The target is TusB/DsrH, a small sulfur relay protein from Vibrio. Its binding site combines a loop, neighboring strands and a helical surface, with acidic side chains beside a hydrophobic patch. The binder is a nanobody. All structures and binding effects described here are predictions, not measurements, and may be mistaken.

Target sequence: MLHIIKSVAALDDAMALYSEQDDVLLIEDAVYAANPQHKAFSKVKAPSVFALQSDIEARGMSNRISPSIEVIGYAGFVELTAKQAKSLTWD

Starting nanobody: EVQLVESGGGLVQPGRSLTLSCAASGFAVSDYRMGWYRQAPGKQRELVAAIRGEGIYYADSVKGRFTISRDNAKNSIYLQMNSLRPEDTALYYCAAREPELSIEMYWGQGTQVTVSS

Predicted starting complex, target first:
């Protein structure tokens, strides 16, 4: 399952349903949690976590993303949706 | 063609040190997200350390004992493993991901590290 997370506030609910075969994609304001200095970074505790490059750049965060989180563009987003049979969006 | 070749694994006693090396070809290590993963028997593969640009990440279980580094001139990454414990016994993999373009992860063949008295 692909978890598409759009806000920091939605992290707790999304991660409660996470299983180890799932992928996590942070978009919109959720990308703030990819900064290891953000208090919500500890909530992103999955082995496969991605963050959307365009949302990172729009927020001036390009040099603030932990290397534990993979930065992808829209091509990578399409690959994730093709890889996972189902997706859930969390806002 | 992307290739990653690990070396430096072996059998060591607890408390000793090892340095793992990963030589990359087909891309510049400075342009990719690079990482060390490990897989112990019967367990899932886990990220141990990663480097991208100036950013470095360590898993909690190795923080303060392991150091990842990158040598752009040799197109290589390293993992200095100090104060080794039996729990560090695993097959260690070098991995690379091209940022922004693909979710594809490139893997080396792995190098075995065994920590036993």
């Amino acid at each position: 399952m692909l978890h598409i997370i759009k806000s920091v506030a939605a992290l707790d609910d999304a991660m409660a349903l996470y299983s180890e075969q799932d992928d996590v994609l942070l978009i919109e304001d959720a990308v703030y949690a990819a900064n290891p200095q953000h208090k919500a970074f500890s909530k992103v505790k999955a082995p496969s976590v991605f963050a959307l490059q365009s949302d990172i750049e729009a927020r001036g965060m390009s040099n603030r993303i932990s290397p534990s989180i993979e930065v992808i563009g829209y091509a990578g987003f399409v690959e994730l949706t093709a890889k996972q049979a189902k997706s859930l969006t969390w806002d | 063609e992307v290739q990653l070749v690990e070396s430096g694994g072996g059998l060591v006693q607890p408390g000793r040190s090892l340095t793992l090396s990963c030589a990359a070809s087909g891309f510049a290590v400075s342009d990719y997200r690079m990482g060390w993963y490990r897989q112990a028997p019967g367990k899932q593969r886990e990220l141990v350390a990663a480097i991208r640009g100036e950013g470095i990440y360590y898993a909690d279980s190795v923080k303060g004992r392991f150091t990842i580094s990158r040598d752009n001139a040799k197109n290589s990454i390293y993992l200095q493993m100090n104060s080794l414990r039996p729990e560090d016994t695993a097959l260690y993999y070098c991995a690379a991901r091209e940022p922004e373009l693909s979710i594809e992860m490139y893997w080396g063949q792995g190098t075995q590290v065994t920590v036993s008295s």

Residues are numbered sequentially along each chain, not by an antibody scheme. At the start, the binder's CDR2 loop surrounds target P67, while arginines from CDR1 and CDR3 pair with target E70. CDR3 also hydrogen bonds to the target's backbone and reaches the hydrophobic patch. This nanobody is the first working design, and changes are carried forward only when they improve the prediction.

The first design combines Y57N in CDR2 with E100D and E104L in CDR3, and predicted binding is much weaker. Binder Y57 originally lies against target P67 and S68, binder E100 hydrogen bonds to target Q53, and binder E104 only grazes target E79. The variant has no reliable bound arrangement. Losing the aromatic ring may matter, but the three effects cannot be separated.

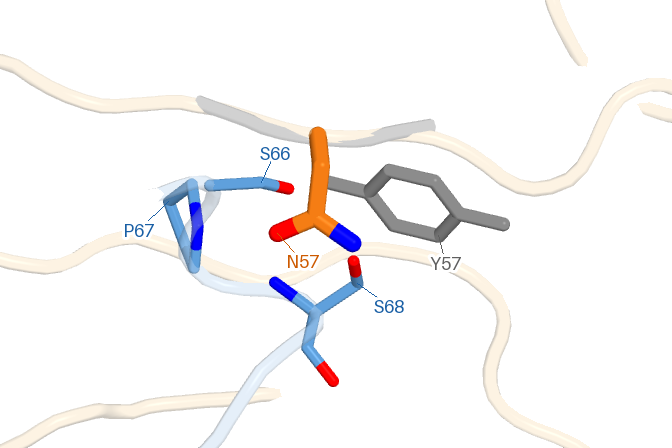
Y57N is overlaid on the earlier pose, with the old side chain gray, the new one orange, and target S66, P67 and S68 blue. Here and below, any dashes link polar atoms that lie close in one sampled model; some don't hold up in repeat predictions, and the text doesn't count them.

With R33H in CDR1, predicted affinity is lower. The arginine forms a salt bridge with target E70 and a hydrogen bond to the backbone of target P67. Histidine is shorter and usually neutral, so it probably cannot do both jobs, although its placement is uncertain.

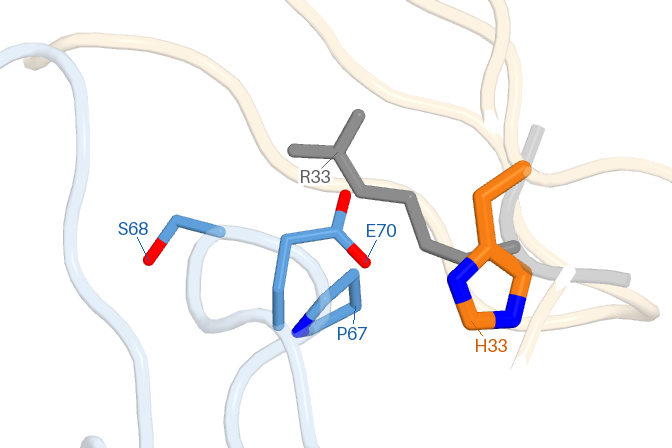
R33H is shown beside target P67, S68 and E70.

Pairing Y57N with L101I in CDR3 is strongly disfavored by the calculation, which yields no dependable complex. Binder L101 has only marginal contact with target A75 and E79, and isoleucine is a conservative replacement. Suspicion therefore falls again on removing the ring that covers target P67, though Y57N is not tested alone.

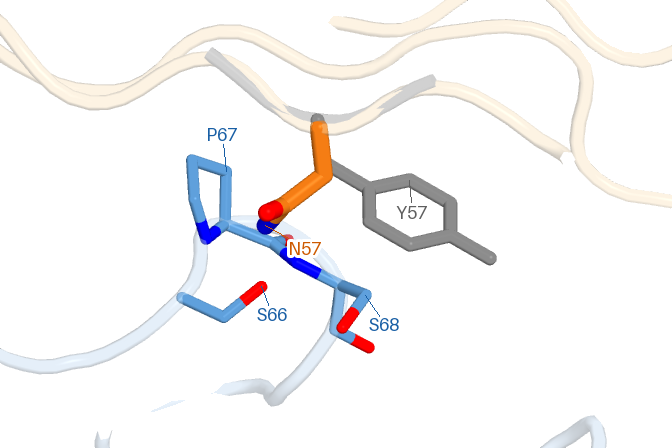
Y57N is placed on the earlier pose near target S66, P67 and S68.

The CDR3 change S102A has a negative predicted effect. The serine hydrogen bonds to target E79, whereas alanine merely brushes it. Since the two side chains differ only by a hydroxyl group, the lost bond is the likely cost.

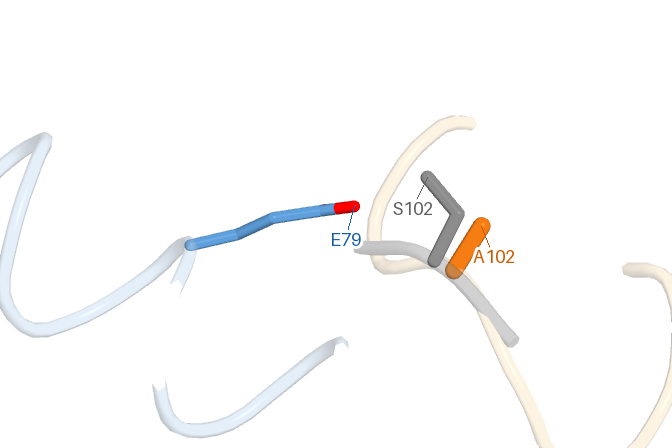
S102A appears next to target E79.

Making I56V in CDR2 leaves predicted binding about the same. Both side chains sit at the fringe of target P67, so removing a methyl group alters little at the interface. The working design keeps isoleucine.

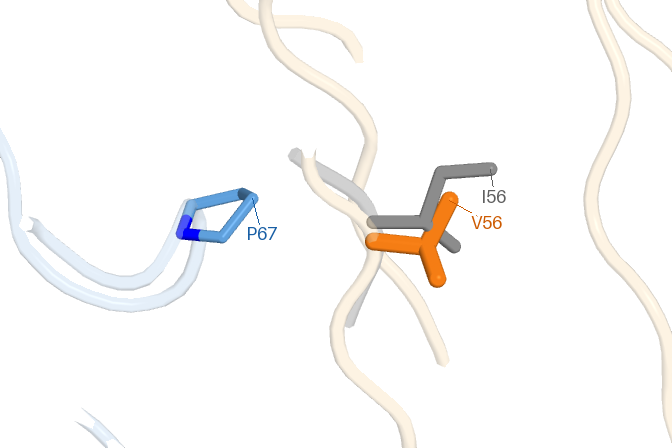
I56V is drawn with target P67.

A design carrying R52K and Y57R in CDR2 and R97L in CDR3 has much lower predicted affinity. Binder R52 normally rests on target P67 and hydrogen bonds to the backbone of target I65, S66 and I69, a spread that lysine's single amino group would struggle to cover. The ring at binder position 57 and the salt bridge from binder R97 to target E70 are removed too. With no trustworthy model of the complex, any of these losses could be responsible.

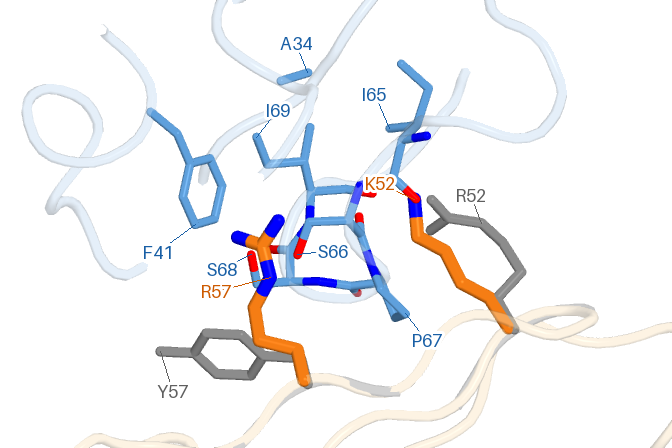
R52K and Y57R are overlaid on the earlier pose near target F41 and I65 through I69.

For A50N in CDR2 together with I103L in CDR3, the predicted effect is strongly negative. Binder A50 fits against target P67, and binder I103 nestles among target F50, I72, G76, E79 and L80. Asparagine may crowd the proline, or leucine's different branching may suit the patch poorly. The binding mode is too uncertain to decide.

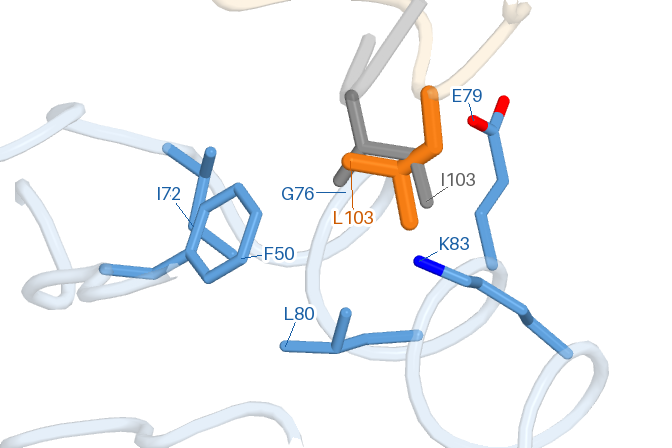
I103L is shown among target F50, I72, G76, E79, L80 and K83.

The next design combines Y57W, R97S and L101I, and predicted binding is stronger. Tryptophan keeps the tyrosine's contacts with target P67 and S68, and its larger ring system also reaches target F41. Binder S97 hydrogen bonds to target E70 in place of the former salt bridge, while binder I101 remains peripheral.

There are apparent costs. Binder R33 loses its salt bridge to target E70, binder E100 loses a backbone bond to target G73, and binder E104 approaches the similarly charged target E79. The added aromatic packing plausibly outweighs these, but no single change can be credited. All three enter the working design.

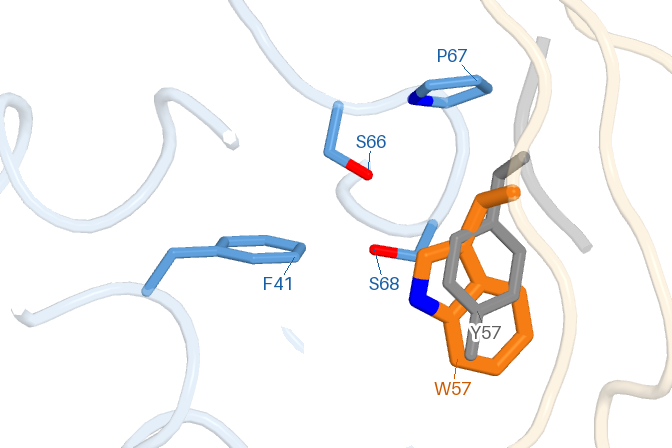
Y57W appears with target F41, S66, P67 and S68.

On this new background, I56L is essentially neutral in the calculation. Leucine, like isoleucine and valine, only skims target P67, suggesting that the exact aliphatic shape matters little here. The change is not kept.

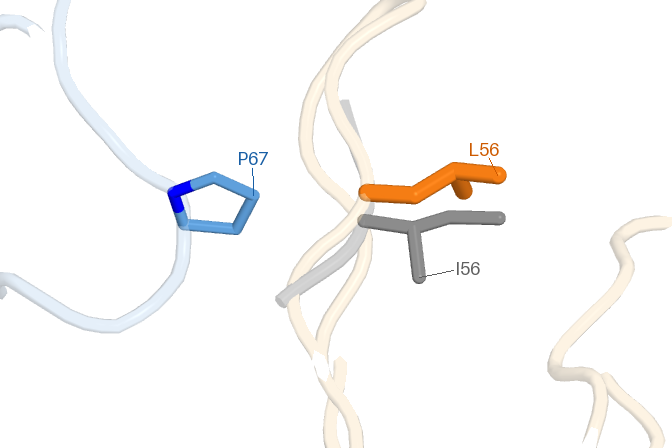
I56L is drawn beside target P67.

Predicted binding is far weaker with R52P and S97M. Proline cannot supply the arginine's hydrogen bonds to the target loop and may distort CDR2, while methionine lacks the hydroxyl that serine offers target E70. Both explanations are tentative because the variant cannot be placed reliably.

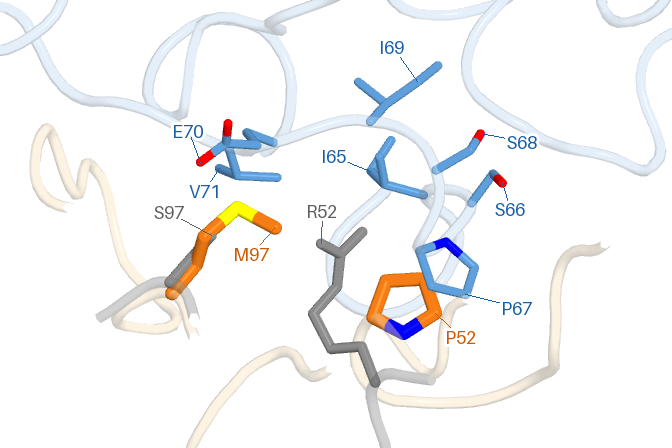
R52P and S97M are set on the earlier pose along target I65 through V71.

The combination of R33N, A50E and R52Q is heavily disfavored by the calculation. All three original residues contact target P67, and no convincing complex emerges without them. Two long, positive hydrogen bond donors become shorter amides, and a small nonpolar side chain becomes a larger acid. Together these changes probably dismantle the fit around the loop.

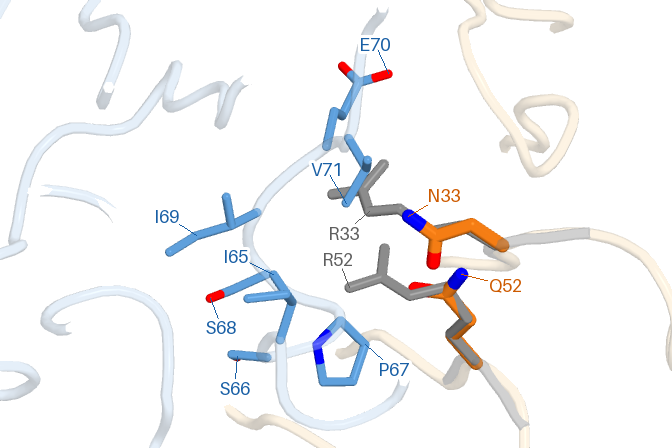
R52Q and R33N are superimposed on the earlier pose beside target I65 through V71.

Introducing S102F lowers predicted affinity. The hydrogen bond to target E79 disappears, and the ring makes only glancing contacts with target E70, I72 and E79. Binder E104 is no longer close to target E79, but that relief apparently does not compensate. Both a smaller and a larger nonpolar residue thus fall short of serine, which points to the value of its hydroxyl.

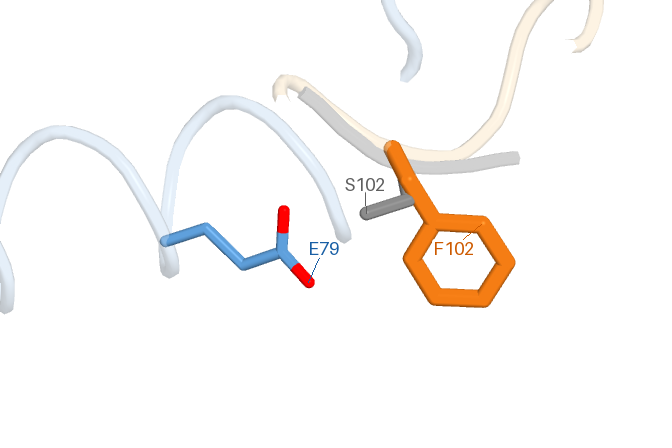
S102F is shown near target E79.

R52L alone has a large negative predicted effect, leaving the bound arrangement unresolved. Leucine offers nonpolar surface, but its side chain cannot hydrogen bond to the backbone of target I65, S66 or I69. This design isolates the importance of binder R52, and it agrees with the combinations that put lysine, proline or glutamine there.

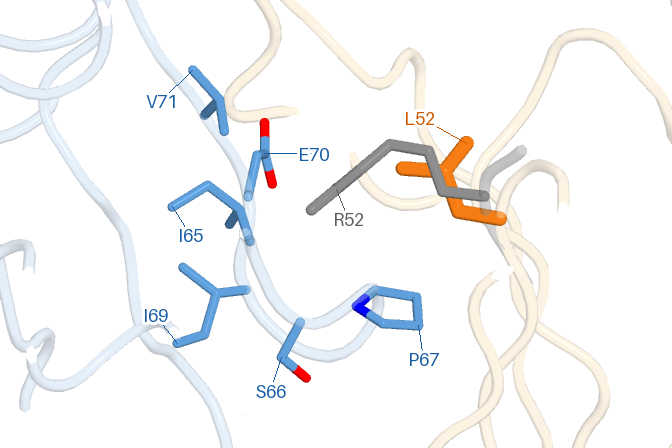
R52L appears with target I65, S66, P67, I69, E70 and V71.

With M105K in CDR3, predicted affinity is higher. Methionine simply rests against target E70, whereas lysine, of similar length and flexibility, forms a salt bridge with it. The close approach between binder E104 and target E79 also disappears. Better charge matching is the likely explanation, and M105K joins the working design.

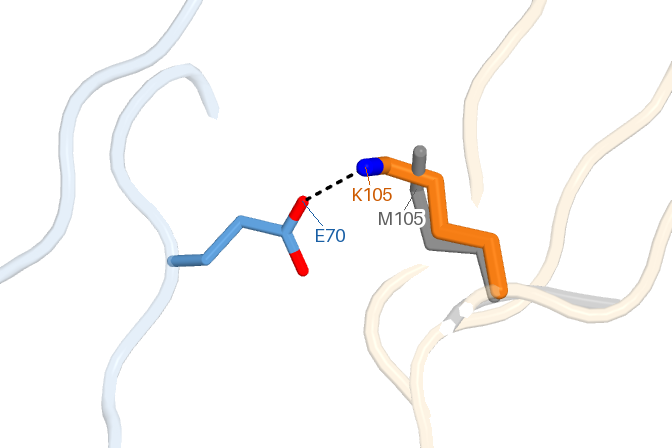
M105K is drawn next to target E70.

The change I103E makes predicted binding much weaker. Isoleucine covers the patch around target F50, I72 and L80, but glutamate retains only a faint contact with target A75. Neighboring interactions go as well: binder E100 leaves target Q53, and binder S102 loses its bond to target E79. Burying a charge among nonpolar groups is costly, which probably displaces this stretch of CDR3.

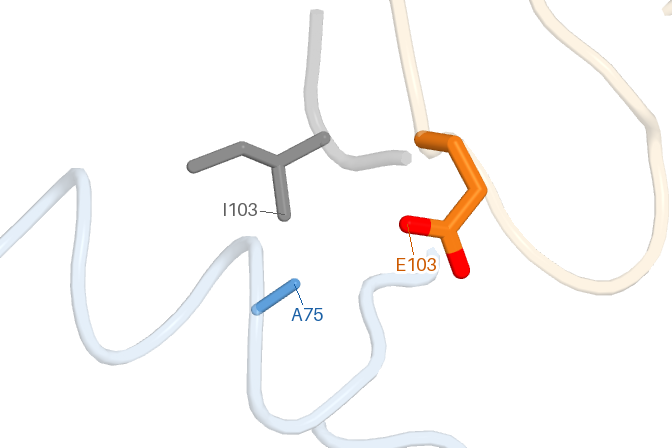
I103E is shown near target A75, with the old binder laid onto the new pose.

Taken together, G55Y in CDR2, W57A and S97R lower predicted affinity sharply, and the variant's position on the target is uncertain. Alanine removes the ring system spanning target F41, P67 and S68. Tyrosine adds bulk where glycine scarcely meets target P67, and arginine replaces the serine bonded to target E70. Because the starting nanobody accommodates R97, the two CDR2 changes are the likelier causes.

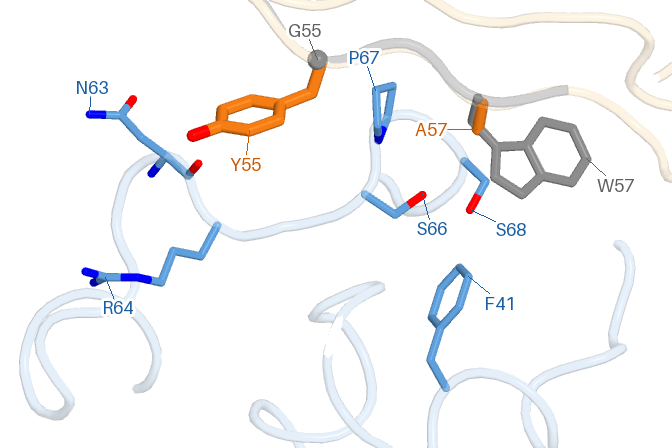
W57A and G55Y are overlaid on the earlier pose near target F41, N63, R64 and S66 through S68.

A design with S97K and E100D is favored by the calculation. Binder K97 trades the serine's hydrogen bond to target E70 for packing against that residue and a bond to the backbone of target V71. Binder D100 still touches target Q53, though without the glutamate's hydrogen bond, and it avoids the glutamate's proximity to negatively charged target E57.

The backbone of binder D100 now bonds to target V71 and G73, and that of binder I101 to target G73 and G76, while binder K105 adds packing on target E70. The pair seems to seat CDR3 more closely, although neither change is isolated. E100D also occurs in the much poorer first design, so a combination's outcome need not describe each member. Both changes are kept.

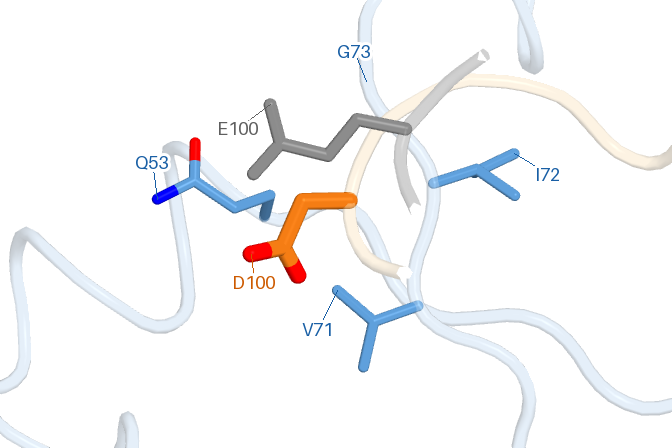
E100D appears with target Q53, V71, I72 and G73.

This working design is the best of the series. It carries Y57W, R97K, E100D, L101I and M105K relative to the start, its interface is modelled with confidence, and its predicted binding is much stronger.

Final nanobody: EVQLVESGGGLVQPGRSLTLSCAASGFAVSDYRMGWYRQAPGKQRELVAAIRGEGIWYADSVKGRFTISRDNAKNSIYLQMNSLRPEDTALYYCAAKEPDISIEKYWGQGTQVTVSS

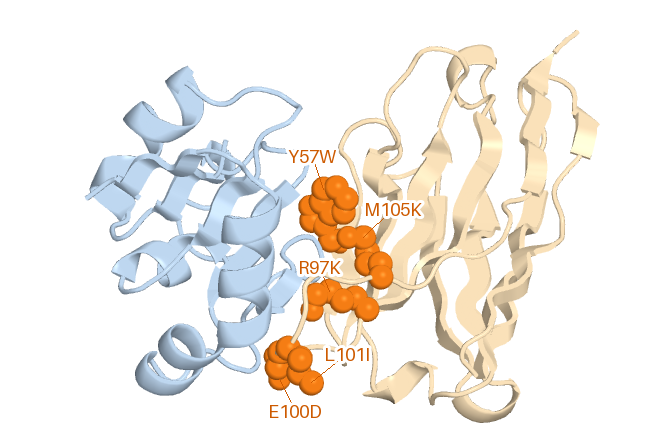
The final complex shows the target in pale blue and the binder in pale orange, with side chains that differ from the start as orange spheres.

The predictions favor a binder that holds both the target's P67 loop and its hydrophobic patch. At the loop, the preferred binder has a large aromatic residue at 57, keeps the small alanine at 50, and retains arginines at 33 and 52. Binder R52 shows only packing on target P67 in the final model, so its earlier hydrogen bonds may not fully explain its value. Around target E70, the calculation favors lysine at binder position 105 and, in company with binder D100, at 97.

In the rest of CDR3, the favored binder pairs the backbone of positions 100 and 101 with the target's, offers a small hydroxyl at 102 to target E79, and sets isoleucine at 103 on the patch. Conservative changes at binder position 56 make little predicted difference. The changes to avoid are those that replace the binder's arginines at the loop, remove its ring at 57 or hydroxyl at 102, or put a negative charge at 103.